Mutating a minibinder against a cupin domain-containing protein

The target is a cupin domain-containing protein from Actinomycetes.

Target sequence: MTFEPTAIQKFGVRDATDWLQVGDHQAYVGYIADEDEGSHLGLAYIRFRKGVEFDFLWAYDEVAVVTKGSLTVWYGDEVITVGVGESLYMPAGVRGRFDIREDMEAFCVHYPTDGKAGREWQGPELLPADAEIRPVSIDEVWD

Starting binder: GRKERERRLSKNFVRFRMLLQEYRESDDKAGVAAKARAHIREAFPNPGQARLLFEFLDDYIATVNANPNVPPTLHEYLLLFRRLHRLM

The two are predicted to dock like this:
């Protein structure tokens, strides 16, 4: 789709493009819009397969709204499982760990959208630190 | 085909990332910067891709020289790769 930053518009997961795999995980991110499209918010869908597990620590605030399956994370010793229609809030600077127990999809919004925001970061080490990124075909993302 | 070009792009991007890590860790930063620029010229024949990578490299060098060594974040790499992929 063509995202218009000044228009009221609808989108869904099938409008997400540029699907990318995070590291060697079956963890996929598809973009609706970011700063390149003039959006003030990072707008993306994620699809993670059962068995995905990695630590996260962002330089932005992010909300994930689960649309399929469930999203399980660890926050210290606490296990949080988010089901369809529920949301997870991941504040900047706070470490968590994804522990994906069933195939899932979520809509994610993050702020700020600026990719360089992390370069002035003075908090804890951002995670994942060294993940490889590769494009994936739509067949790998869609069942 | 497209999958082959995507694999090549991914491999060349990984090498670029490794050179940024080497730059951060090296005592010969000028030498590593030269290696990174040579890699961009040789591995990214699309002029738009090369321009994005040269700009990213210059910004990264300025960051490392002015602030503590902080590698680019997952978010920063995702956005950069998205831009390169769209120019493929």

Every structure and binding outcome here is a computed prediction, not a measurement.

1. The first variant carries E6N, R17I and D59P. In the starting binder, our baseline, E6 rests on target P135, R17 hydrogen-bonds to the target backbone at D130 and A131, and D59 forms a salt bridge with target K116. The mutations make predicted binding far weaker. No reliable pose emerges, but proline probably distorts helix 3 as well as removing a charge.

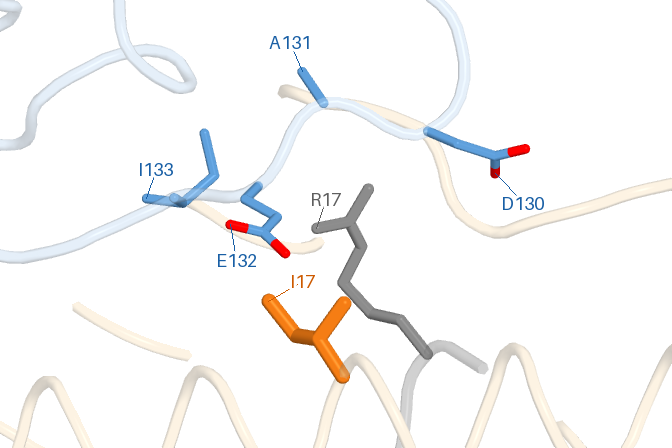
R17I near target D130 and A131, with the old side chain gray, the new one orange and target residues blue. Throughout, dashed lines are the polar contacts of just the one model drawn; only those that persist from model to model count as bonds in the text.

2. Next come R17W, F56R and F81Y. Binder R17 bonds to the target backbone, F56 grazes target R119, and F81 lies against target L20, I133, R134 and P135. The model reports impaired binding. The new contacts are uncertain, though tyrosine's hydroxyl may suit that largely nonpolar patch poorly.

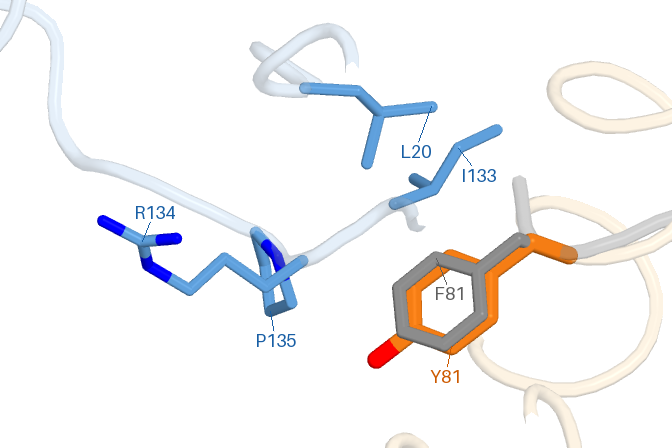
F81Y beside target L20, I133, R134 and P135.

3. This variant combines R17S, T63Y, L74I and H75G. Binder T63 touches target R119, L74 nestles among target V22, W58, P128 and I133, and H75 meets target Y60 and H110. In predicted binding, this is a long step backward from the baseline. Glycine plausibly loosens helix 4 while giving up histidine's contacts.

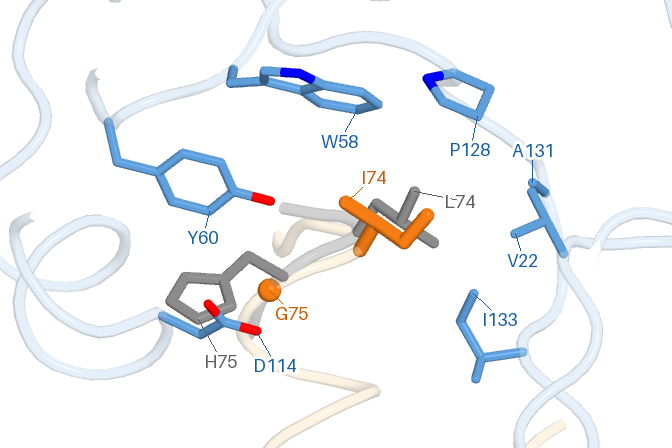
L74I and H75G near target V22, W58, Y60 and I133.

4. F56S, L79F and F81Q alter the binder's light touch on target R119, its contact with target D34 and its packing around target I133, respectively. They make predicted binding weaker. A flexible, polar glutamine probably covers nonpolar surface less well than a phenyl ring.

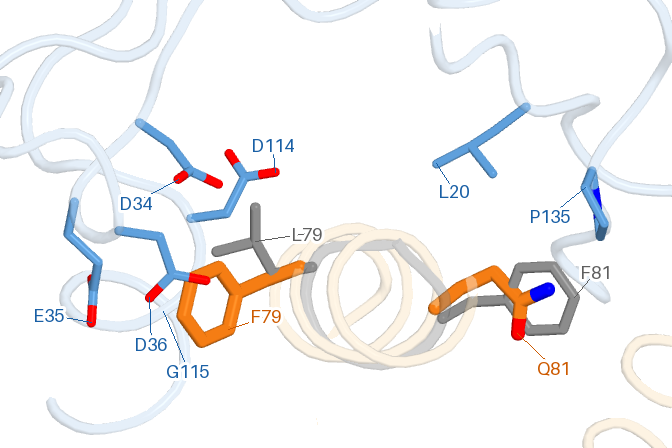
L79F and F81Q near target L20, D34 and P135.

5. Now take N67Q, H75K, R82H and R86N. Binder R82 forms salt bridges with target D18, D34 and E37, and R86 with target D36 and E37. The model reports severely impaired binding. A likely cause is the loss of positive charge facing this acidic patch, although H75K also removes the ring next to target Y60.

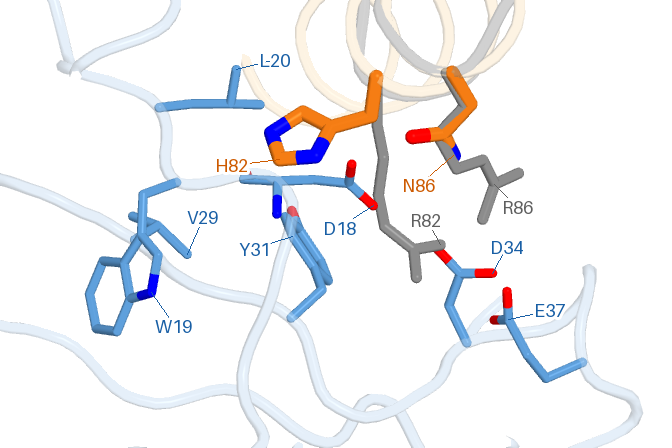
R82H and R86N overlaid on the baseline pose, near target D18, D34 and E37.

6. The binder receives Y60H, T73S, R83K and L84V. Its Y60 brushes target R119, T73 touches target L126, and R83 pairs with target E35 and D36. For predicted binding, this is a step back. Lysine keeps the charge, so arginine's reach may matter, but the contacts don't single out a cause.

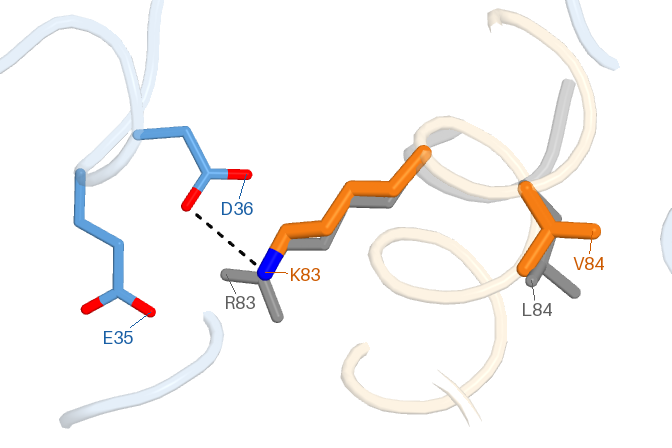
R83K and L84V with target E35 and D36.

7. Here the mutations are A43N, D59E, L74Q and L79K. Binder D59 pairs with target K116, while L74 and L79 lean on target W58 and D34, respectively. The set makes computed binding much weaker. Putting polar glutamine into the hydrophobic surroundings of position 74 is one plausible cost.

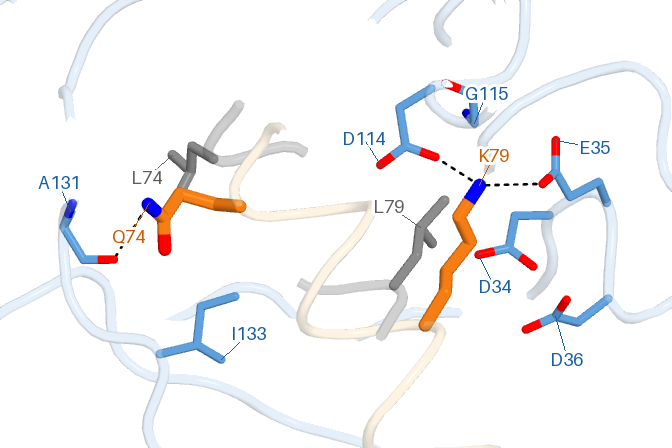
L74Q and L79K near target D34, A131 and I133.

8. R17K, P72Y, E76V and L78E go in together. Binder E76 has a salt bridge to target R119, and L78 sits against target L20 and I133. The model shows badly impaired binding. The variant removes an acid from a positive partner and adds one beside nonpolar side chains, both probably unfavorable.

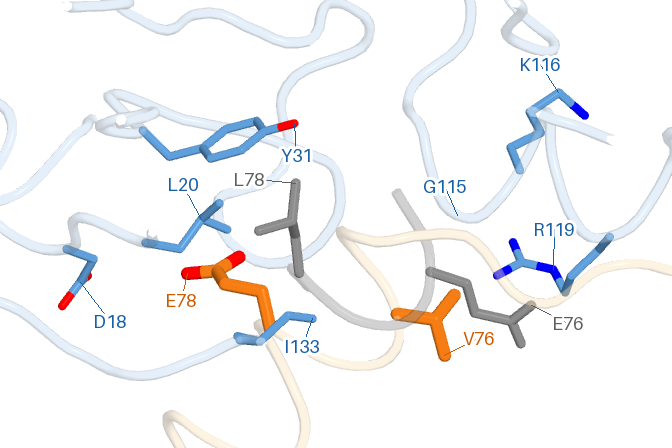
L78E and E76V near target L20, R119 and I133.

9. T63V, L74K and L79K replace binder residues that touch target R119, the target's W58 patch and target D34. Predicted binding falls below the baseline. Burying a lysine at 74 could be costly, though there is no dependable pose to check.

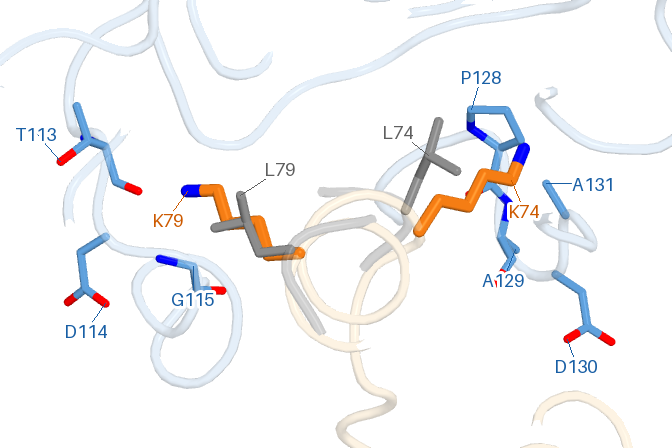
L74K and L79K superimposed on the baseline pose, near target D114, P128 and A131.

10. Next are T63Y, N67H, P72V and R83Y. Binder T63 meets target R119 and R83 pairs with target E35 and D36, while N67 and P72 make no lasting contact. These make predicted binding far weaker. Tyrosine cannot replace arginine's salt bridges, which may explain part of the loss.

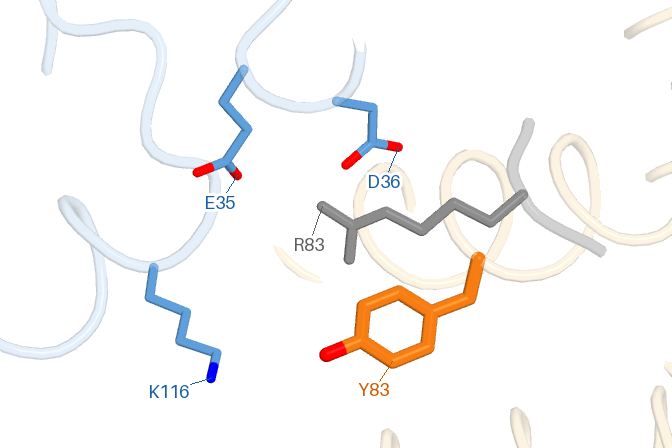
R83Y placed on the baseline pose, with target E35, D36 and K116.

11. T63K, E76Y and R82K change two binder neighbors of target R119 and the arginine reaching target D18, D34 and E37. The model returns impaired binding. Adding lysine and removing glutamate near target R119 could turn attraction into repulsion.

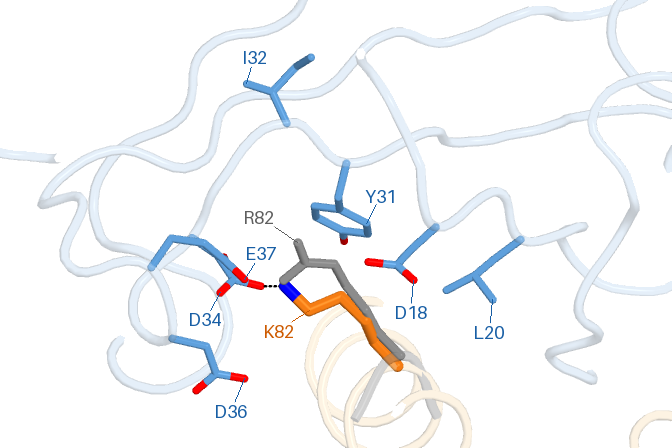
R82K among target D18, Y31, D34 and E37.

12. Still on the starting design, we have E6M, P71A, L74Y and H75L. Binder E6 touches target P135, L74 the target's W58 patch, and H75 target Y60 and H110; P71 has no persistent partner. In predicted binding this is an improvement, and it becomes the baseline. M6 now reaches target P135 and V136, Y74 lies on target A131 and I133, and L75 contacts target Y60, D114, G118 and L126. Binder S10 gains hydrogen bonds to target E132 and the I133 backbone, and T73 to the backbone of target G118, while D59 loses its salt bridge. New packing and hydrogen bonds may outweigh that loss, but no single mutation can take the credit.

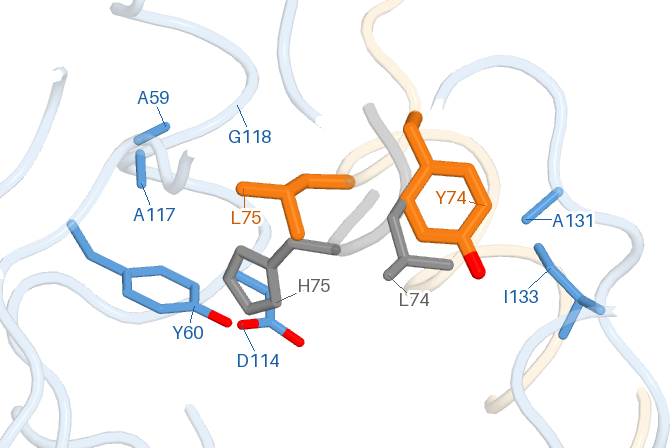
H75L and L74Y near target Y60, G118, A131 and I133.

13. K3E, M6R and T73S follow. Binder K3 skims target E140, M6 covers target P135 and V136, and T73 holds target G118. The mutations make predicted binding weaker. In a shifted pose, R6 bonds to the backbone of target P135, S73 only grazes target A59, and Y74 leaves target A131 and I133. Threonine's methyl group may help seat the loop before helix 4.

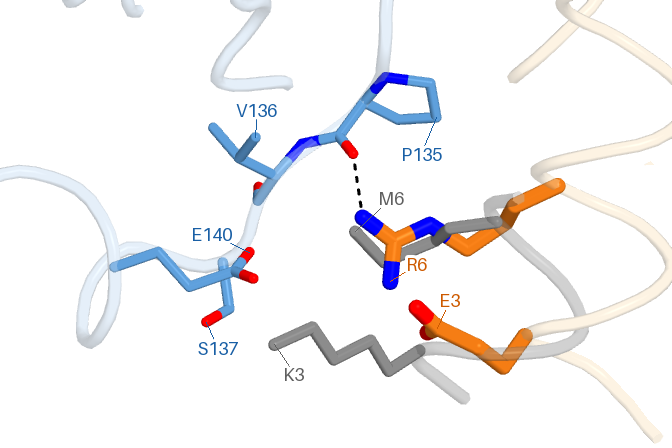
M6R and K3E near target P135, V136 and E140.

14. This variant has M6E, E76D and L79I. Binder M6 rests on target P135 and V136, E76 on target G118 and R119, and L79 on target E35. The model indicates impaired binding. The binder moves: D76 hydrogen-bonds to target W121, I79 hardly reaches target Y31 and D34, and T73 loses target G118. The shorter acid and beta-branched isoleucine may fit helix 4 to this surface less well.

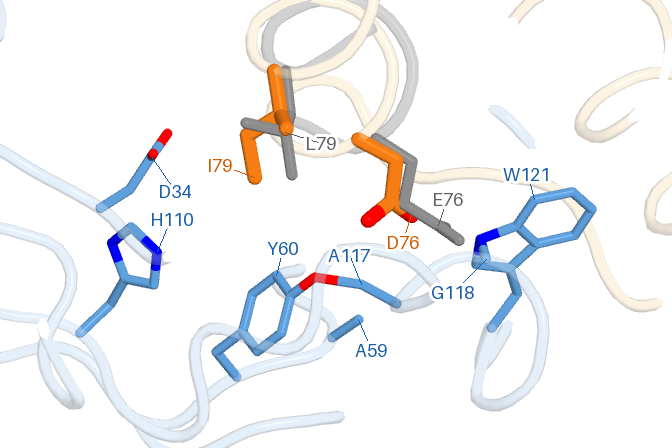
E76D and L79I near target D34, G118 and W121, with the old binder overlaid on the new pose.

15. Consider M6E, S10V and L75H. Binder M6 contacts target P135 and V136, S10 bonds to target E132 and I133, and L75 lies by target Y60. In predicted binding this is a large improvement, giving a new baseline. The pose shifts, with V10 against target E132 and R134, E6 on target P135 and H75 on target Y60. Binder V14 picks up target D130, and R17 bonds to the backbone of target L127. Valine plausibly suits the aliphatic stems of its charged neighbors, but its effect isn't separated from the two reversions.

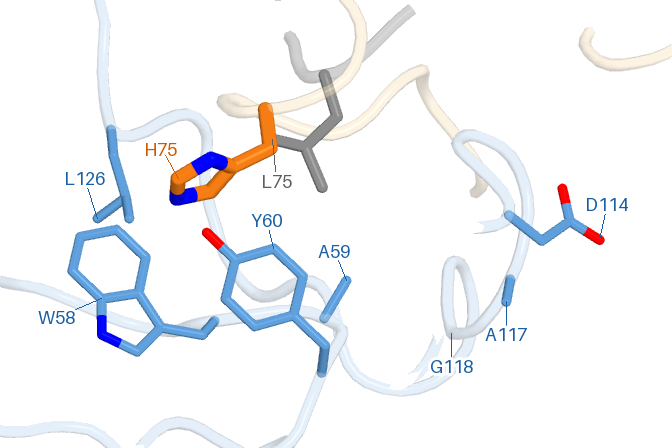
L75H near target W58, Y60 and L126.

16. E6D, R17I, T73S and E76D come together. Binder E6 touches target P135, R17 bonds to the target backbone at L127, P128 and A131, T73 meets target A59, R119 and Q122, and E76 pairs with target R119. The model predicts much weaker binding. No trustworthy pose results, but isoleucine cannot supply arginine's hydrogen bonds, and the shorter acids may fall short of their partners.

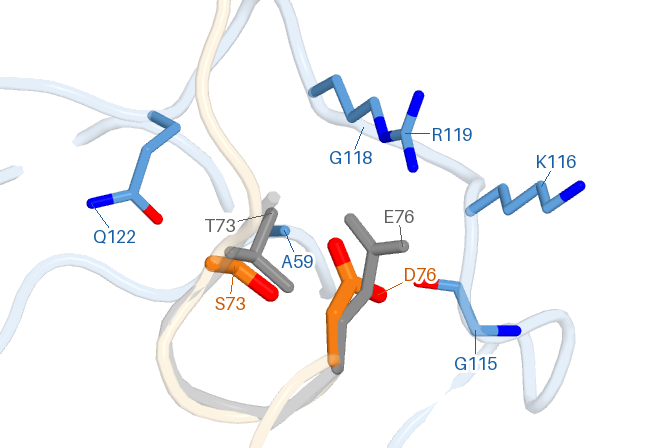
T73S and E76D overlaid on the baseline pose, near target A59, R119 and Q122.

The best design is variant 15, predicted to bind far better than the start while differing from it only by S10V, P71A and L74Y.

Final binder: GRKERERRLVKNFVRFRMLLQEYRESDDKAGVAAKARAHIREAFPNPGQARLLFEFLDDYIATVNANPNVAPTYHEYLLLFRRLHRLM

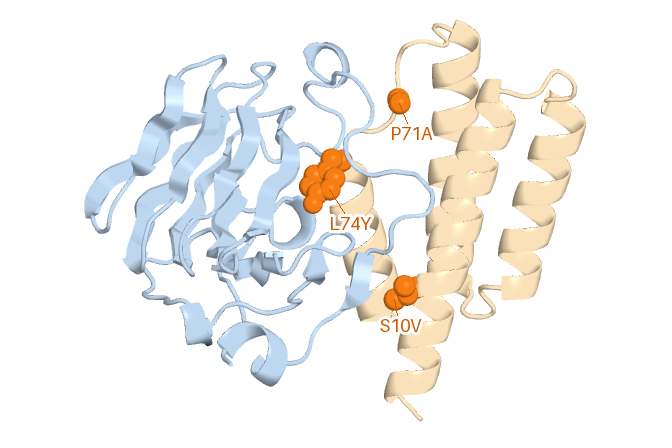
The final complex, with the target pale blue, the binder pale orange and the side chains changed from the start as orange spheres.

The predictions favor an interface built around binder helix 4. It wants hydrophobic or aromatic side chains at Y74, facing target V22, W58 and L127, and at L78 and F81, around target I133, with H75 against target Y60. Binder arginines 82, 83 and 86 match target D18, E35, D36 and E37, while binder D59 and E76 answer target K116 and R119. On helix 1, the favored design has a small nonpolar V10 and keeps R17 to grip the target's loop backbone.

The predictions argue against polar or charged replacements at 74, 78 and 81, removing or shortening salt-bridging side chains, serine at 73, and proline or glycine within the contacting helices. Since every variant bundles several mutations, each of these preferences remains an inference.